Nanobody variants against trans-3-hydroxy-L-proline dehydratase

The target was trans-3-hydroxy-L-proline dehydratase (lhpH) from Colwellia psychrerythraea.

Target sequence: MTKNIAQAAVKFEQWQPKIEQESYLTINSLECHTGGEPLRIITSGFPVLKGNTILAKANDCKQNYDQLRRALMFEPRGHADMYGAIITDAERDDSHFGAVFIHNEGYSSMCGHAVIALTKTAVESGVVARTGDVTQVVIDVPCGQIYAMAYSHNNVVKHVSFQCVPSFVYAKDQQVEVDGIGMVQFDIAYGGAFYAYVQASSLGLSLVPEQQEKLIAYGRKIKQAIIPQFEINHPTTAELSFLYGVIFIDDSPNQDVHSRNVCIFADGELDRSPTGSGVSGRIALHHAKQQIVLNETITIESILASSFSVRAIETVCFAGFDAVIPEVTGDAYVCGKGQWFINAEDPLKYGFLLR

Starting nanobody, numbered sequentially along the chain: QVQLVESGGGLVQAGGSLRLSCAASRYDFDSYAMAWFRRAPGKEREFVAAISRTGMKTYYADSVKGRFTISRDHAKNTVSLQMNSLRPEDTAVYYCAIKYEFGYDSTPDQYVYWGQGTRVTVSA

In silico complex, binder last:
Amino acid sequence: MTKNIAQAAVKFEQWQPKIEQESYLTINSLECHTGGEPLRIITSGFPVLKGNTILAKANDCKQNYDQLRRALMFEPRGHADMYGAIITDAERDDSHFGAVFIHNEGYSSMCGHAVIALTKTAVESGVVARTGDVTQVVIDVPCGQIYAMAYSHNNVVKHVSFQCVPSFVYAKDQQVEVDGIGMVQFDIAYGGAFYAYVQASSLGLSLVPEQQEKLIAYGRKIKQAIIPQFEINHPTTAELSFLYGVIFIDDSPNQDVHSRNVCIFADGELDRSPTGSGVSGRIALHHAKQQIVLNETITIESILASSFSVRAIETVCFAGFDAVIPEVTGDAYVCGKGQWFINAEDPLKYGFLLR
Amino acid sequence: QVQLVESGGGLVQAGGSLRLSCAASRYDFDSYAMAWFRRAPGKEREFVAAISRTGMKTYYADSVKGRFTISRDHAKNTVSLQMNSLRPEDTAVYYCAIKYEFGYDSTPDQYVYWGQGTRVTVSA
Repeated sequence: MTKNIAQAAVKFEQWQPKIEQESYLTINSLECHTGGEPLRIITSGFPVLKGNTILAKANDCKQNYDQLRRALMFEPRGHADMYGAIITDAERDDSHFGAVFIHNEGYSSMCGHAVIALTKTAVESGVVARTGDVTQVVIDVPCGQIYAMAYSHNNVVKHVSFQCVPSFVYAKDQQVEVDGIGMVQFDIAYGGAFYAYVQASSLGLSLVPEQQEKLIAYGRKIKQAIIPQFEINHPTTAELSFLYGVIFIDDSPNQDVHSRNVCIFADGELDRSPTGSGVSGRIALHHAKQQIVLNETITIESILASSFSVRAIETVCFAGFDAVIPEVTGDAYVCGKGQWFINAEDPLKYGFLLR
Repeated sequence: QVQLVESGGGLVQAGGSLRLSCAASRYDFDSYAMAWFRRAPGKEREFVAAISRTGMKTYYADSVKGRFTISRDHAKNTVSLQMNSLRPEDTAVYYCAIKYEFGYDSTPDQYVYWGQGTRVTVSA
């Protein structure tokens, strides 16, 4: 009995580039998402990146293979807001493997949703041997070494947690006049990026998919109004001294979770996940406001009702700030395996984006 | 780390033959073109032969055409150069090199990983 849906489908399924066709490049991937944010994990066919550090390997990719990043991140193989990870050898002796993060706009030094997906798939694929119900996975990324914990039940990774950067409140109880909106109250916090946190109900906003256009429009206006009026200085790294986005906060219709937040970042992008660096900044805010204690876990939803859990596990002093170390917990799902063909004769081989 | 190891060099009389081999280790190089270059004493490194990532296309410098044959074995991750009818002018250190083969050039001459070289001496 055939497993194919039709006799002709057998021949379609068997299609491969002929070995004589020098024009085809084949790249393989494992397709995941974390809370709705995609991760394409590139496993073979991509160049072996040069460099002794993950940051150097990312720079090699940027300098020498950026068209391959576009081919995999843009249409038709990818899409707008596509994300990927290139698996590499570890930089450090005590790390399991390395990863270079790629996306539509270039390269990232760290990506929380990617760490969650990589950790789950590393354990389930056997890259990291299980050590019981909890397995540690150590990943070298461009910004450093990431320690993640995979929590399993019946040999399935159910949750992944990892520790984030020192996260702190930058400014509280600020306000700005925004043309077309009025006076907007906000706090600024850092959890890997600087965000302005705004109560959605104070502006008549609902954190539902039906309001995505209004949320994007308001997020853009608020960000643009804040930037000229507030100086943002990262205490140790000048390149991080900018407001990345606006996070709208509200109660959730789900009584089993703490709240919902929706991040509008960059030039009007809406994060489908709860945003790892965003919930990290939130937990710093809640701790500084004495709304939570250390090791108290809260669950925060995205606009899609996917969720991350977060807690502050430790207090630290970071360059004069009273900071916390957040631990973010989330789930990832494998949603496909990819085999991608890039034909050098294709005039659209390096992809395109239509917005 | 990528490592390319050449072998098969040595001393041979003019008119003789040698077979050079280059083994790549650790990674699958099926998406790479592989080539041989050589450097004679006091001269710049020059192209000898190349083979495409699939093995279906070969290229030769005019000075070696008809005498040298490049081949590769994907299962062993190796490239070979059969050198026949050797001349004293073929005396050089021979280098194996590989480059990722796709897209419009990162540059036409950017072979990114190189071997240490193997010496070939052809006596009159």

All structures and binding changes described here were computed predictions, and none was observed in an experiment.

1. The paired edits T54I and V112S appeared probably detrimental to predicted binding, relative to the starting design. In the binder's CDR2 loop, Thr54 had rested against target Glu22 and formed a hydrogen bond with it. Isoleucine has no hydroxyl to offer a carboxylate; it touched target Ile19 and Glu22 and bonded to the latter through its backbone. In CDR3, Val112 had only grazed target Lys50 and Tyr65, whereas Ser112 made a backbone hydrogen bond to Lys50. The whole binder also shifted, and its Tyr27 lost contact with target Val48 and a hydrogen bond to target Asp89, although other contacts formed nearby. Neither edit could be blamed alone, and the starting sequence remained the working design.

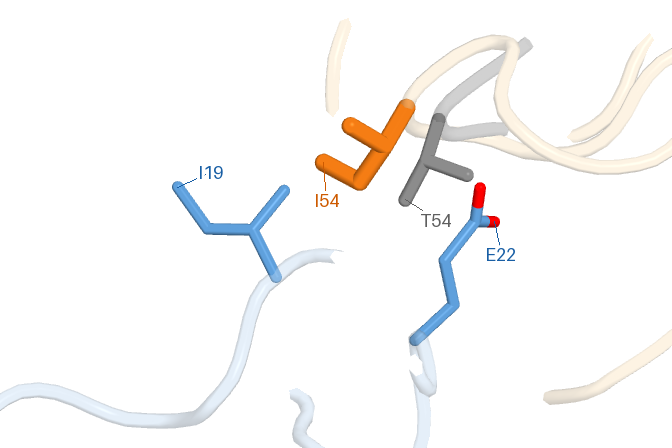
The T54I edit, with the old side chain in gray, the new one in orange, and target Ile19 and Glu22 in blue. Dashes in these pictures mark polar contacts in a single prediction; the text goes by what most predictions agree on, which may be fewer bonds.

2. The variant carrying Y100M and V112N was set against the working design, and its predicted binding was far inferior. In the binder's CDR3, Tyr100 had nestled among target Leu25, Phe46, Pro47, Tyr65 and Leu68 while hydrogen bonding to the backbone of Gly45. Methionine is hydrophobic, but has neither a flat ring nor a hydroxyl. The variant could not be placed reliably on the target, so its new contacts were unknown. Losing the tyrosine seemed the likelier cause, given how little Val112 touched, but this trial did not separate the edits. Both were dropped.

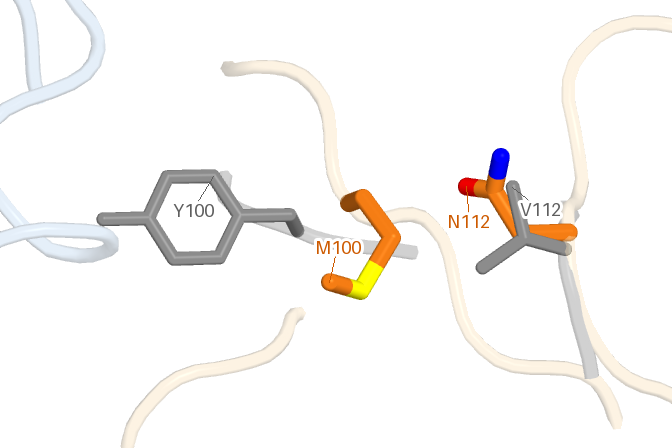
The Y100M and V112N edits, with the old binder laid onto the new pose and no target residue close enough to be drawn.

3. With R53L in place, modelled binding fell sharply. Arg53, in the binder's CDR2, had formed hydrogen bonds to the target backbone at Glu22 and Tyr24. Arginine can reach out and donate to exposed carbonyl oxygens, which the short hydrocarbon side chain of leucine cannot do. No dependable bound arrangement emerged, suggesting that those bonds had helped to locate the loop. Arg53 was retained.

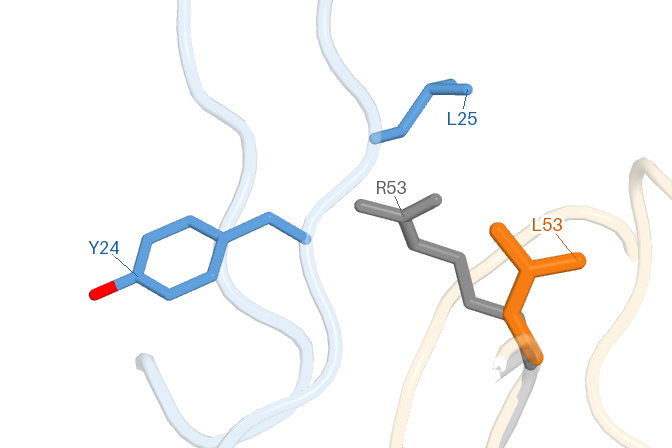
The R53L edit, with the old binder laid onto the new pose and target Tyr24 and Leu25 drawn.

4. The combination of E101G and V112D appeared slightly beneficial to predicted binding. In CDR3, the binder's Glu101 had held a negative charge close to that of target Glu22. Glycine removed this charge and only brushed target Leu25. Asp112 replaced the marginal contacts of valine with a hydrogen bond to target Tyr65 and another from its own backbone to target Lys50. Elsewhere, the binder's Arg53 and Phe102 gained contacts along target residues 23 to 25, while Phe102 left target Asn343 and binder Tyr27 lost its Val48 contact and Asp89 bond. Relief of repulsion and the new polar contacts were both plausible contributors, and their shares could not be separated. Both edits entered the working design.

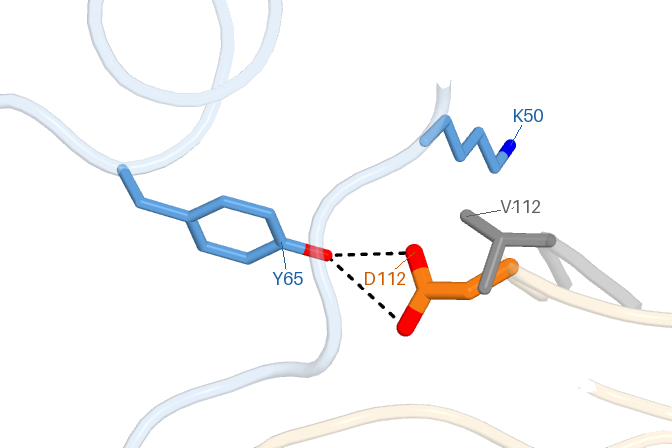
The V112D edit beside target Lys50 and Tyr65.

5. The F102Q variant was compared with this new working design, and its computed binding was far inferior. Phe102, in the binder's CDR3, had lain against target Ser23, Tyr24, Leu25, Ile342 and Ala344, bridging segments that are distant in sequence. Glutamine put a flexible, polar amide in place of the ring, probably a poor match for that largely nonpolar surface. The prediction gave no trustworthy complex, and the edit was set aside.

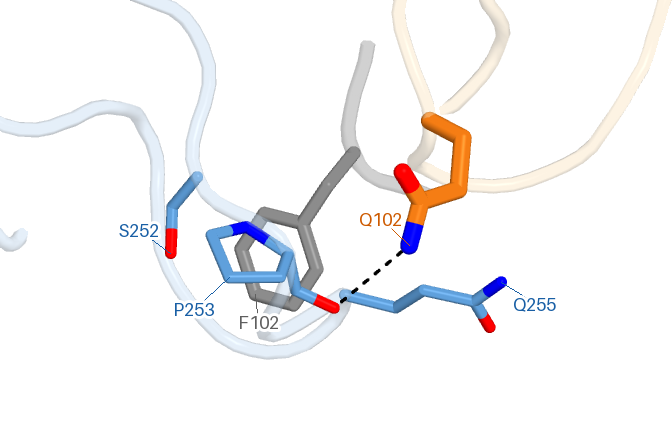
The F102Q edit, with the old binder laid onto the new pose and target Ser252, Pro253 and Gln255 drawn.

6. With Y100N in place, predicted binding dropped steeply. In the working design, Tyr100 had contacted target Leu25, Phe46, Pro47 and Leu68 and bonded to the Gly45 backbone. Asparagine can also form hydrogen bonds, but it was presumably too short and too polar to fill that hydrophobic site. The binder's position became uncertain, and the edit was rejected. Unlike trial 2, this trial isolated position 100 and showed that replacing it was enough for a large computed loss.

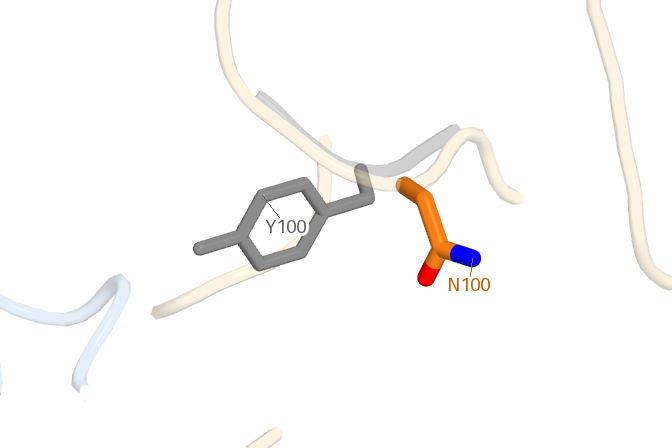
The Y100N edit, with the old binder laid onto the new pose and no target residue near enough to be shown.

7. The F102V edit appeared strongly detrimental to modelled binding. Valine kept the binder's position 102 hydrophobic, yet no reliable docking resulted. Its small, branched side chain probably could not span the surface from target Leu25 to Ile342 and Ala344 as the phenyl ring had. Taken with the glutamine variant, this suggested that the site needed size and a broad face as well as nonpolar character. The working design was unchanged.

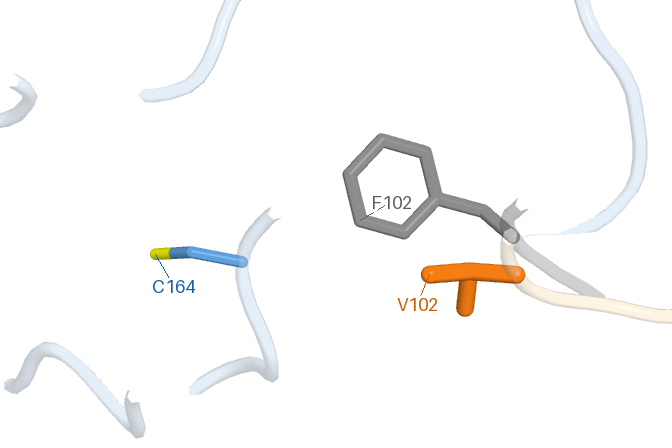
The F102V edit, with the old binder laid onto the new pose and target Cys164 drawn.

8. The Y100K variant was set against the working design, and its expected binding was far inferior. Lysine has the length that asparagine lacks, but in the place of the binder's Tyr100 it would have brought a charge among target Leu25, Phe46 and Leu68. Stripping water from a charged group is costly without an opposite charge nearby. Again there was no credible complex to inspect, and tyrosine stayed. Every replacement tried here lacked an aromatic ring, which offered a simple common explanation.

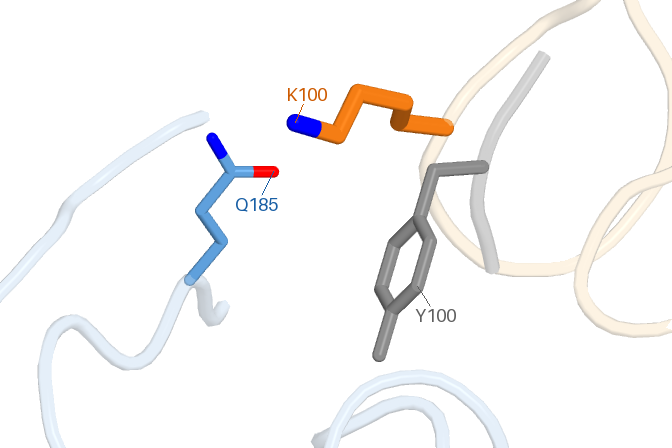
The Y100K edit, with the old binder laid onto the new pose and target Gln185 drawn.

9. With Y113Q in place, predicted binding probably fell. Tyr113, at the end of the binder's CDR3, had leaned on target Val48 and Lys50 and hydrogen bonded to the Val48 backbone. Glutamine kept only a glancing contact with Lys50. The binder's Arg53 also lost its bond to the target Glu22 backbone, and its Tyr100 lost touch with target Leu25, although its Tyr27 gained contacts at target Phe46 and Val48. The rigid ring at position 113 may have both covered this target loop and positioned the hydroxyl for bonding. The edit was not kept.

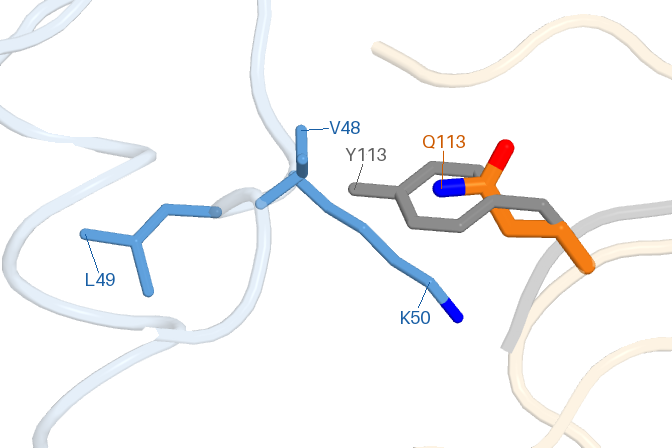
The Y113Q edit beside target Val48, Leu49 and Lys50.

10. The F102W edit appeared slightly beneficial to computed binding. Tryptophan preserved the binder's contacts with target Ser23, Leu25, Ile342 and Ala344, gave up the one with Tyr24, and reached Lys349. It also added a hydrogen bond to the target Ser23 backbone. An indole supplies the broad aromatic face that glutamine and valine lacked, along with an NH donor that phenylalanine lacks. The gain may have been modest because phenylalanine already covered most of this surface. Trp102 was carried into the working design.

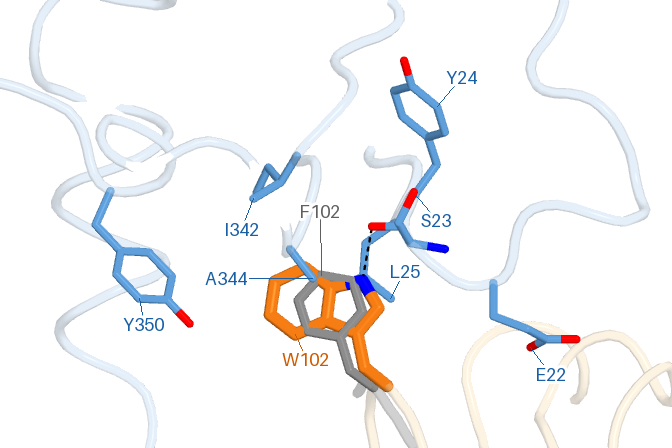
The F102W edit among target Glu22, Ser23, Tyr24, Leu25, Ile342, Ala344 and Tyr350.

11. The S31Q variant was compared with the updated working design, and its predicted binding was essentially indistinguishable. Ser31, in the binder's CDR1, had scarcely reached target Gly45. Glutamine lay against target Leu25, Thr26 and Gly45 and hydrogen bonded to the backbones of Thr26 and Gly45. The binder's Asp28 and Trp102 gained contacts too, but its Arg53 left target Leu25 and its Asp112 lost the bond to target Tyr65. The contacts did not readily explain why a richer interface brought no advantage. The edit was not adopted.

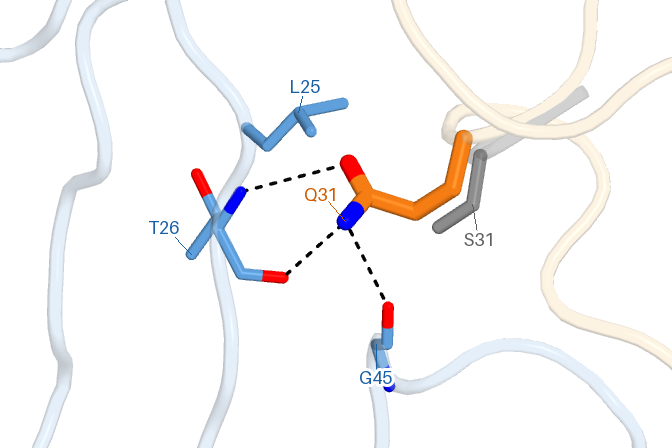
The S31Q edit beside target Leu25, Thr26 and Gly45.

12. With S31N in place, modelled binding rose greatly. Where serine had made only a faint contact, the binder's Asn31 touched target Leu25 and hydrogen bonded to the backbones of Thr26 and Gly45. Glutamine had reached the same partners, so those bonds alone could not explain the gain. Asparagine is shorter by a methylene group and may have fitted the gap with less strain or less loss of flexibility. In addition, the binder's Tyr27 settled against target Val48 and Asp89 and recovered its hydrogen bond to Asp89, which had not happened with glutamine. The improvement came despite lost contacts from binder Arg53, Met56 and Asp112 to target Leu25, Glu20 and Tyr65, respectively. Asn31 joined the working design.

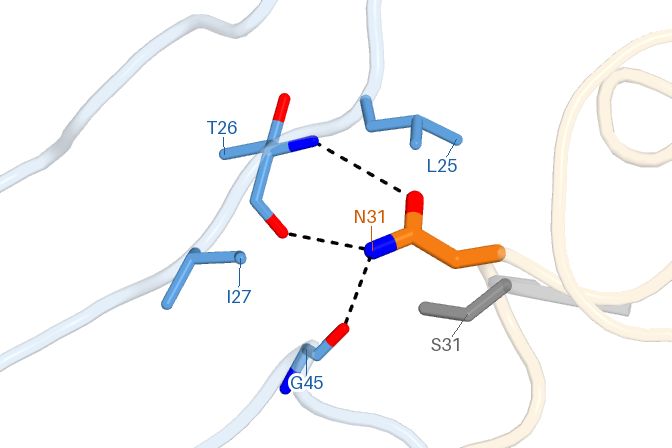
The S31N edit beside target Leu25, Thr26, Ile27 and Gly45.

13. The Y27D edit appeared detrimental to predicted binding. In the binder's CDR1, Tyr27 had covered target Val48 and hydrogen bonded to Asp89, whereas aspartate held no lasting contact with the target. A short acidic side chain offers little to a valine and could be repelled by another aspartate. New contacts from binder Gln1 to Asp89, and from binder Arg26 and Phe29 to Val48, apparently did not compensate. The edit was discarded.

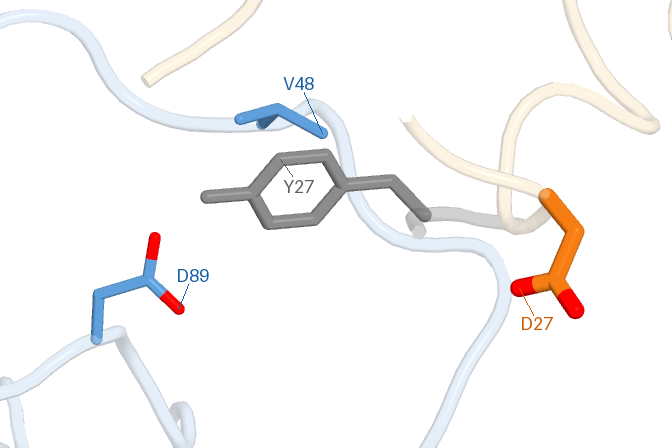
The Y27D edit with target Val48 and Asp89.

14. The Y27F variant was set against the working design, and its computed binding was inferior. This edit removed only the hydroxyl from the binder's Tyr27, yet the remaining ring no longer stayed against target Val48 or Asp89. The hydrogen bond to Asp89 therefore probably held the ring in place. That reading also fitted the aspartate variant, since neither replacement could readily donate such a bond. Tyr27 was retained.

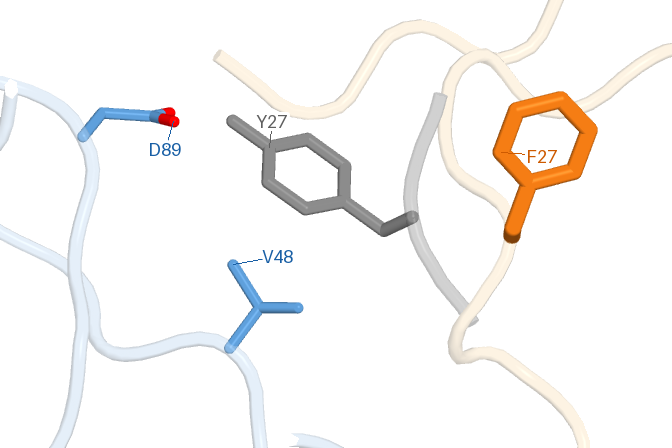
The Y27F edit with target Val48 and Asp89.

The best design overall came from trial 12 and carried S31N, E101G, F102W and V112D. Its predicted binding was far better than that of the starting design, and its interface was modelled with confidence.

Final sequence: QVQLVESGGGLVQAGGSLRLSCAASRYDFDNYAMAWFRRAPGKEREFVAAISRTGMKTYYADSVKGRFTISRDHAKNTVSLQMNSLRPEDTAVYYCAIKYGWGYDSTPDQYDYWGQGTRVTVSA

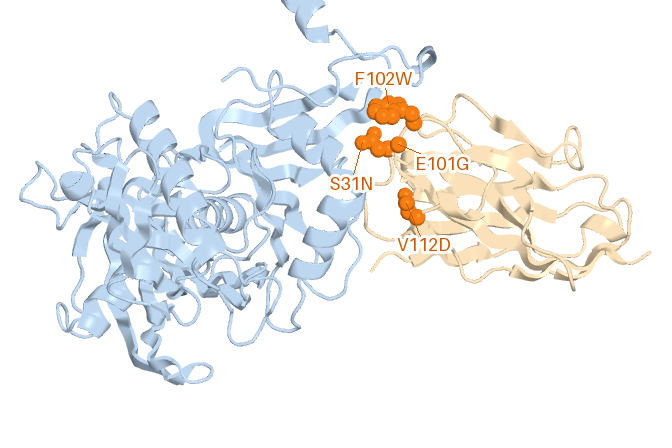
The whole final complex, with the target in pale blue, the binder in pale orange, and the side chains that differ from the start as orange spheres.

For this target, the predictions favored large aromatic side chains in the binder's CDR3. Tyr100 suited the hydrophobic site formed by target Leu25, Phe46, Pro47 and Leu68. Position 102 needed a ring to span target Leu25, Ile342 and Ala344, with tryptophan slightly ahead of phenylalanine. Tyr113 was probably useful against target Val48 and Lys50. Gly101 and Asp112 were mildly favored as a pair, which removed an acidic side chain from beside target Glu22.

Around these residues, the predictions favored hydrogen bonding groups of suitable reach, often directed at the target backbone. The binder's Asn31 met Thr26 and Gly45, its Arg53 met Tyr24, and its Tyr27 engaged Asp89. Binder Ser52 and Thr54 bonded to target Glu22, though neither was tested alone. The changes to avoid, by these predictions, were nonaromatic residues at binder positions 100 and 102, leucine at 53, loss of the hydroxyl at 27 and probably glutamine at 113. At position 31, length mattered as well as chemistry, since only the shorter amide improved predicted binding.